# Reading a series of minibinder edits against TsaE

The target is the tRNA threonylcarbamoyladenosine biosynthesis protein TsaE from unclassified Planctomycetota.

Target sequence: MKRTFVSTDAEATEALGEALGQHLPAGTVMTLDGDLGTGKTTLVRGLGRGLGLDEPISSPTYMLMQAYEGGRVPLYHFDAWMEGREKALLADGADEFLGAGGIAVVEWGSRVLDWLPEPRLEVTLGHRSPEERTISMAVIGGPGPLGAALEAVLERLGTPGAVAGLVPRENGHPSEPPGAPSVS

Starting binder: QKPLSPDLVARLERFALRFGESATDVDGPEPAIARLRQLAEASEGDHRSVWERVLRIIEAQAAQ

All structures and outcomes here come from computation, and none from experiment.

## 1. L8F/R18K/H47F

With L8F/R18K/H47F, the binder ranks far worse than the start. In its first helix, F8 reaches the target's M65, Y76 and F97, while L12 loses M65 and F97, so the ring may be crowding out its neighbour. K18 gives up arginine's salt bridges to target D95 and E96, and F47 cannot make histidine's hydrogen bond to the target's A67 backbone. Any of these could contribute.

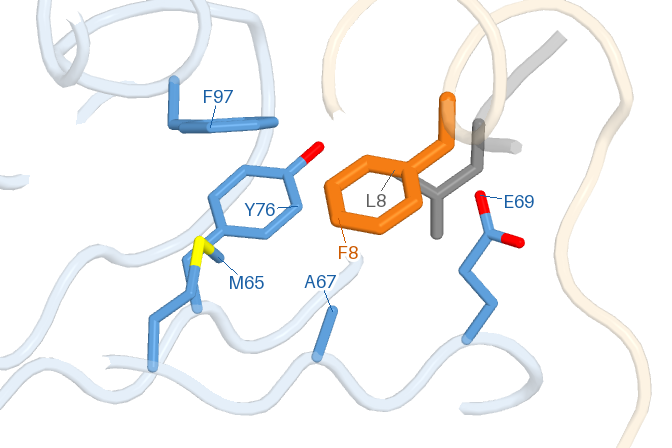
L8F beside target M65, A67, E69, Y76 and F97, with the old side chain gray, the new one orange and target residues blue. Dashes in these pictures mark polar contacts in a single prediction; some don't hold up in repeat predictions, and the text doesn't count them.

## 2. L39Q/R18A

L39Q/R18A ranks about level with the start. In the binder's second helix, Q39 keeps leucine's contacts with target M63 and L64 and adds hydrogen bonds to the backbone of Y62 and L64. A18 is too small and uncharged to keep the salt bridges. Either those are dispensable or the two edits offset each other.

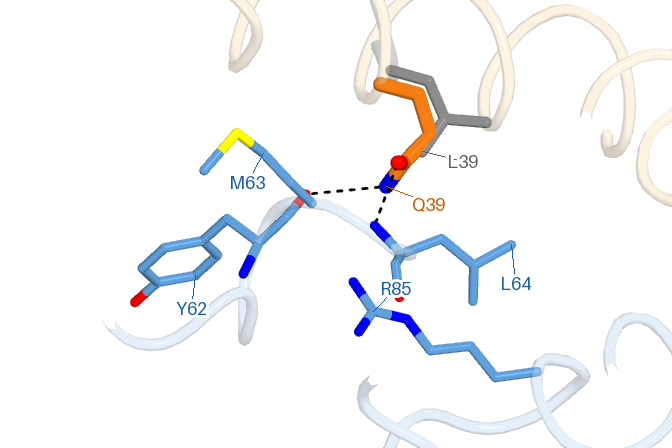
L39Q with target Y62, M63, L64 and R85.

## 3. L8M/P29A

Predicted affinity decreases sharply with L8M/P29A. The complex is too uncertain to read contacts from. Binder L8 lay against target A67 and E69, whereas P29, in the second helix, had no lasting contact. A longer side chain at 8 or an altered helix could be responsible.

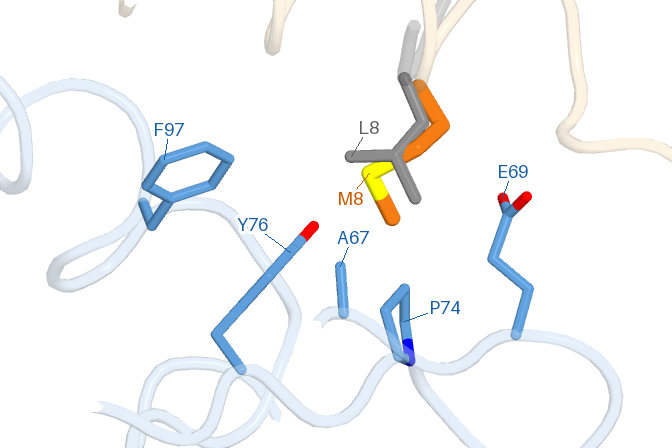
L8M with target A67, E69, P74, Y76 and F97.

## 4. Q1N/L4K/R35L

Q1N/L4K/R35L leaves predicted affinity essentially unchanged. In the binder's N-terminal loop, N1 only grazes target E55, as glutamine did, but K4 forms a salt bridge with E55 and a hydrogen bond to the A67 backbone. Binder L35 trades arginine's salt bridge with target E86 for packing against M82. Gains and losses may cancel.

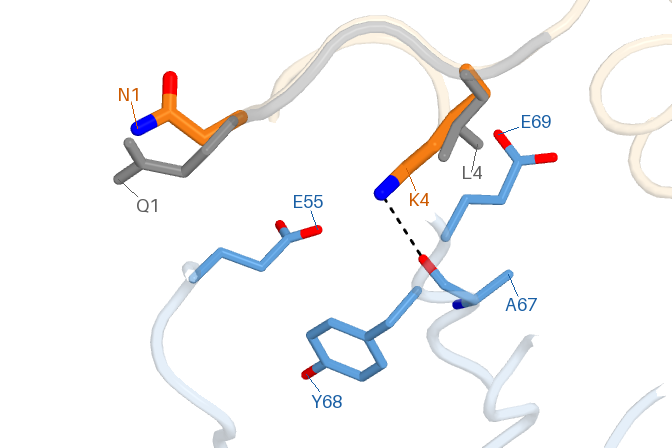
L4K and Q1N with target E55, A67, Y68 and E69.

## 5. R11V/A42I/H47F

The R11V/A42I/H47F mutant underperforms the start in silico. Binder R11, in the first helix, hydrogen-bonded to target Y76 and the E96 backbone, and valine keeps only the packing against F97. F47 again lacks the bond to target A67. Binder I42 adds contact with target M63, which apparently does not make up for these losses.

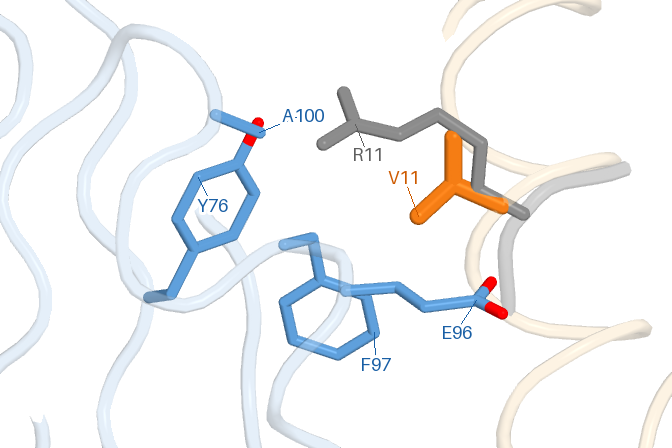
R11V with target Y76, E96, F97 and A100.

## 6. Q1N/R11N

Q1N/R11N also ranks worse than the start. Binder N11 touches target F97 but, though polar, seems too short for arginine's hydrogen bonds. N1 remains marginal and was already part of the neutral fourth mutant, so position 11 is the likelier cause.

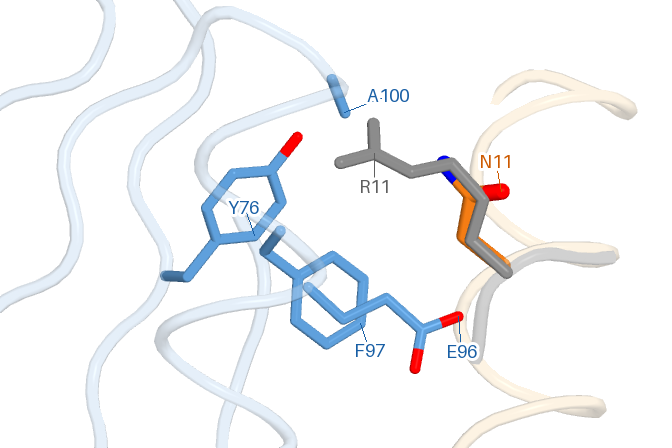
R11N with target Y76, E96, F97 and A100.

## 7. Q1R/L8T

Predicted affinity increases with Q1R/L8T, which becomes the running best. The small hydroxyl-bearing T8 hydrogen-bonds to target E69, something leucine cannot do, and binder L4 settles against A67 and E69. Binder R11 loses its bond to target Y76 but gains contact with A100. R1 only brushes target E55, so the contacts point toward T8, though neither edit is tested alone.

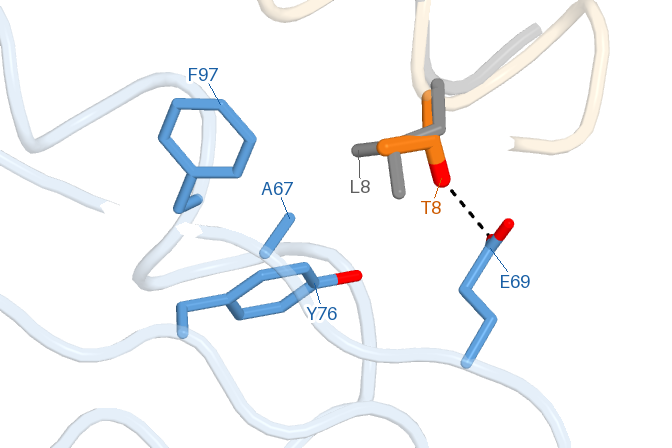
L8T with target A67, E69, Y76 and F97.

## 8. L12W/L39M

Against the new running best, L12W/L39M ranks far worse. Binder W12 meets the same target residues as leucine, M65 and F97, but neighbouring F15 loses M65, suggesting that the indole is too bulky here. In the second helix, M39 keeps target L64 but loses M63, and A42 comes away from target Y62.

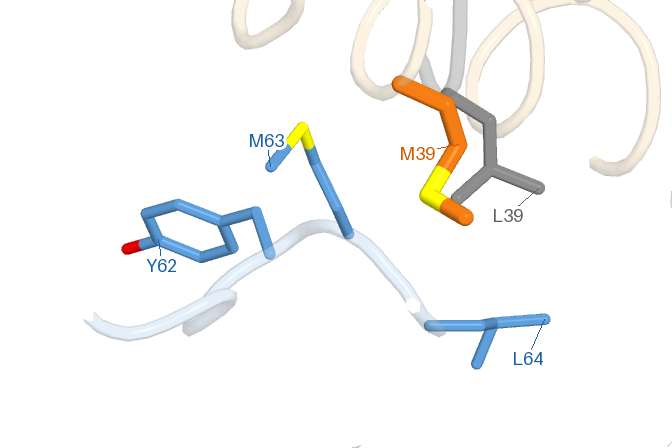
L39M with target Y62, M63 and L64.

## 9. R11Y/L12V/F19M/W51Y

R11Y/L12V/F19M/W51Y brings a large decrease in predicted affinity. No reliable binding arrangement emerges, so contacts cannot explain it. All the replaced residues touched the target: R11 and L12 at F97, and F19 and the third helix's W51 at L64. Reshaping so much hydrophobic packing at once is plausibly too disruptive.

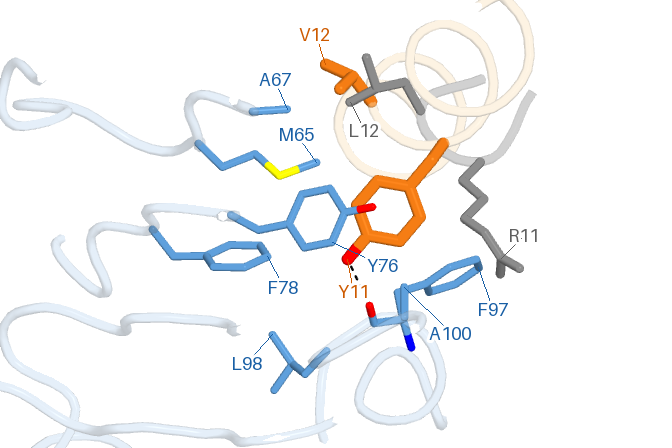
R11Y and L12V with target M65, A67, Y76, F78, F97 and A100.

## 10. T8H/R35H

T8H/R35H heavily underperforms the running best in silico. Binder H8 keeps a hydrogen bond to target E69 and adds contacts with Y76 and P74, while H35 loses the salt bridge to E86. That bridge also vanished in the neutral fourth mutant, which casts suspicion on the ring at 8, although its contacts show no obvious fault.

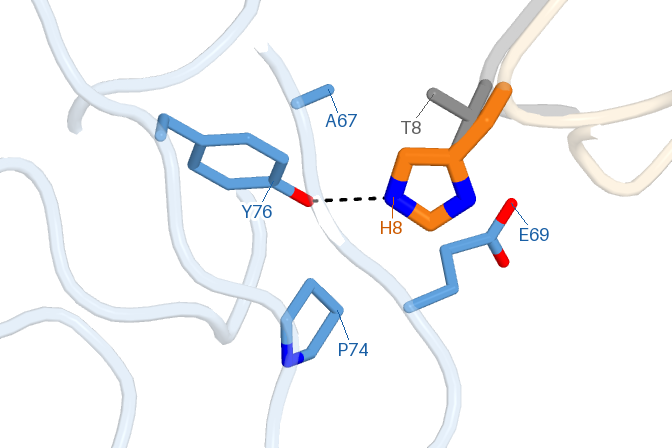
T8H with target A67, E69, P74 and Y76.

## 11. L4V/A23W/V26Q/D27L

L4V/A23W/V26Q/D27L outperforms the running best in silico and takes its place. Late in the binder's first helix, A23 hardly reached the target, whereas W23 lies against L64 and E86 and hydrogen-bonds to E86. V4 and Q26 keep their predecessors' partners, and L27 gives up the salt bridge to target R85. Tryptophan filling unused space is a plausible explanation, but it is not isolated.

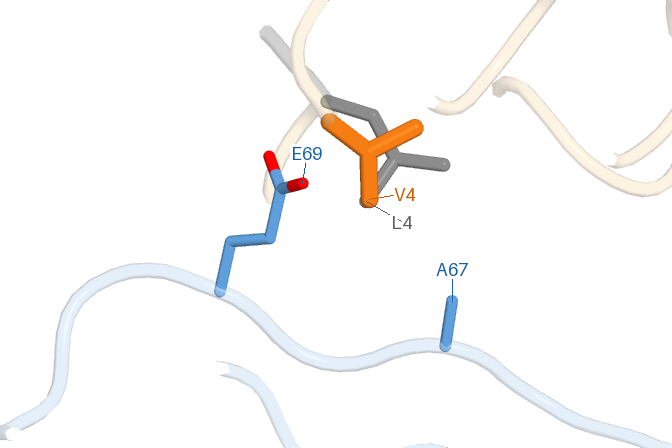
L4V with target A67 and E69.

## 12. R11E/F15I/R18M/D25N

The R11E/F15I/R18M/D25N mutant ranks far worse, and its placement on the target is uncertain. Binder F15 had sat among target L64, M65, F78, G93 and F97, a patch that isoleucine may fill poorly. E11 would put negative charge near target E96. Binder R18 and D25 made only faint contact beforehand, making them weaker suspects.

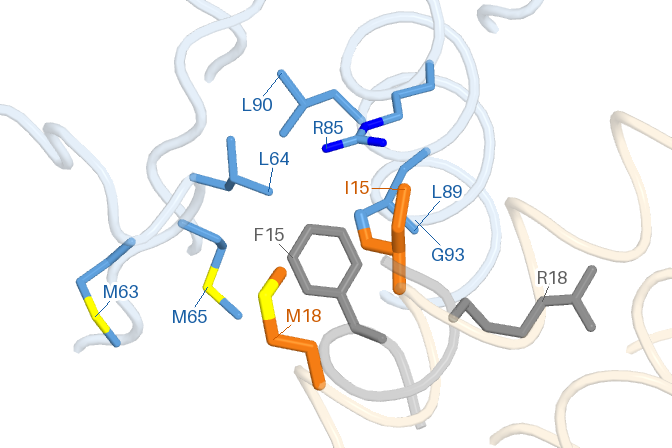
F15I and R18M with target M63, L64, M65, R85, L89, L90 and G93.

## 13. R1N/R14H/F19V

With R1N/R14H/F19V, predicted affinity decreases. Binder V19 keeps target L64 and touches A88, but loses the ring's contacts with E86, L89 and L90. Binder W23 also loses L64 and its bond to E86, so F19 may help position it. H14 turns a salt bridge with target E96 into a hydrogen bond, while N1 gains a bond to target Q66.

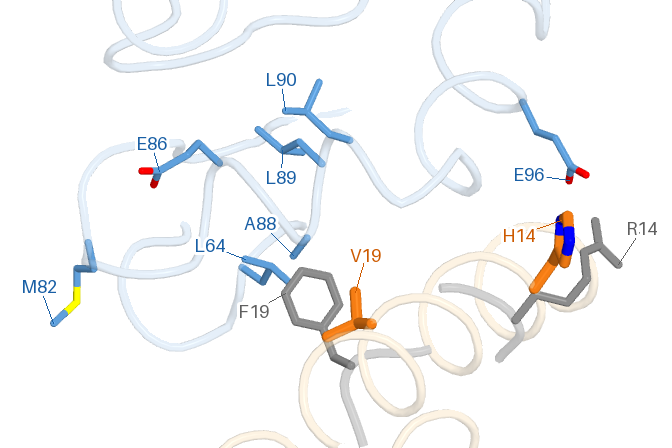
F19V and R14H with target L64, E86, A88, L89, L90 and E96.

## 14. V4L/S43N/Q61R

V4L/S43N/Q61R ranks better and is carried forward. In the loop after the binder's second helix, S43 only skimmed target M63, while the longer N43 rests against it and hydrogen-bonds to Q66. The restored L4 touches target A67 and E69, as valine did, and position 61 stays clear of the target. N43 is the most visible gain, though the credit is uncertain.

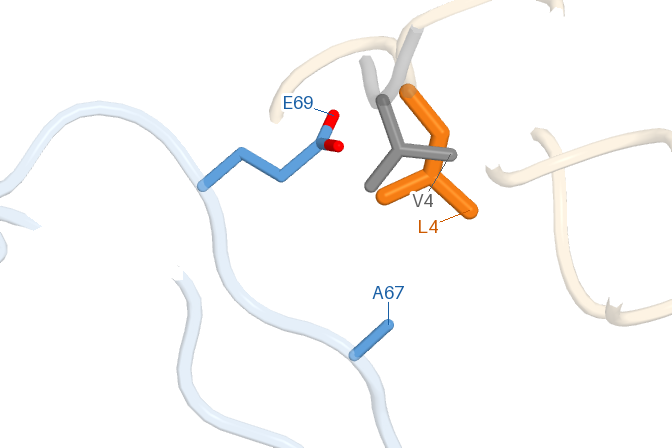
V4L with target A67 and E69.

## 15. E30D/P31A/L39I/N43S

For E30D/P31A/L39I/N43S, the ranking hardly moves, and the running best stays. Binder S43 loses the bond to target Q66, I39 loses L64, and positions 30 and 31 remain out of contact. New packing by binder Q38 and A42 around target Y62 may compensate, so N43 does not look essential.

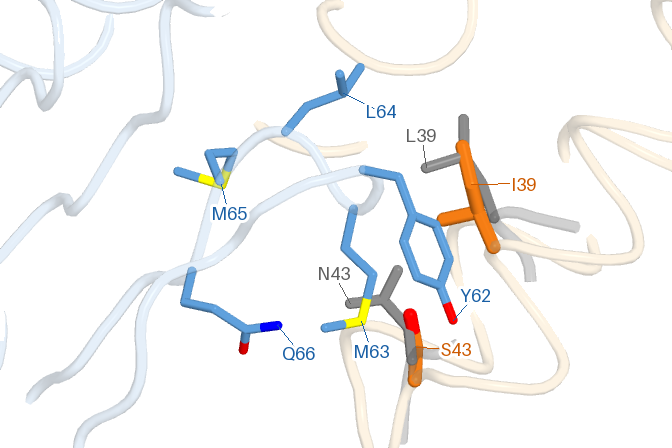
L39I and N43S with target Y62, M63, L64, M65 and Q66.

## The resulting design

The best overall is the fourteenth mutant, which carries Q1R/L8T/A23W/V26Q/D27L/S43N/Q61R relative to the start. It ranks far better than the start, and its interface is predicted with confidence.

Final binder: RKPLSPDTVARLERFALRFGESWTDQLGPEPAIARLRQLAEANEGDHRSVWERVLRIIEARAAQ

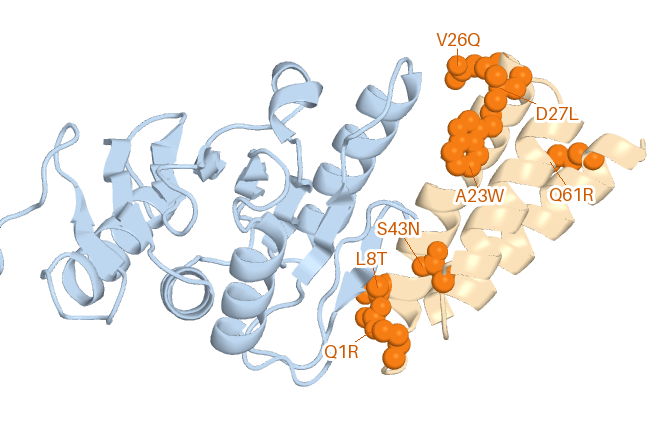
The final complex, with the target pale blue, the binder pale orange and side chains that differ from the start as orange spheres.

## What this target wants

The predictions favor a hydrophobic face on the binder's first helix: leucine at 12 against target M65 and F97, phenylalanine at 15 around M65, F78 and F97, and phenylalanine at 19 against L64, L89 and L90. Tryptophan at 23 extends this face to target E86.

Around it, they favor small, polar threonine at 8 for target E69, arginine at 11 beside F97, and arginine at 14 for E96. Binder H47 bonds to the target's A67 backbone and W51 covers L64. In the final model, binder R1 and K2 also pair with target E55 and D54. Positions 4, 18, 35, 39 and 43 appear more flexible.

Avoid large side chains at 8, resizing 12, 15 or 19, and replacing R11 or H47. Every mutant with such an edit ranks worse, although each also carries other edits, so these are trends across combinations.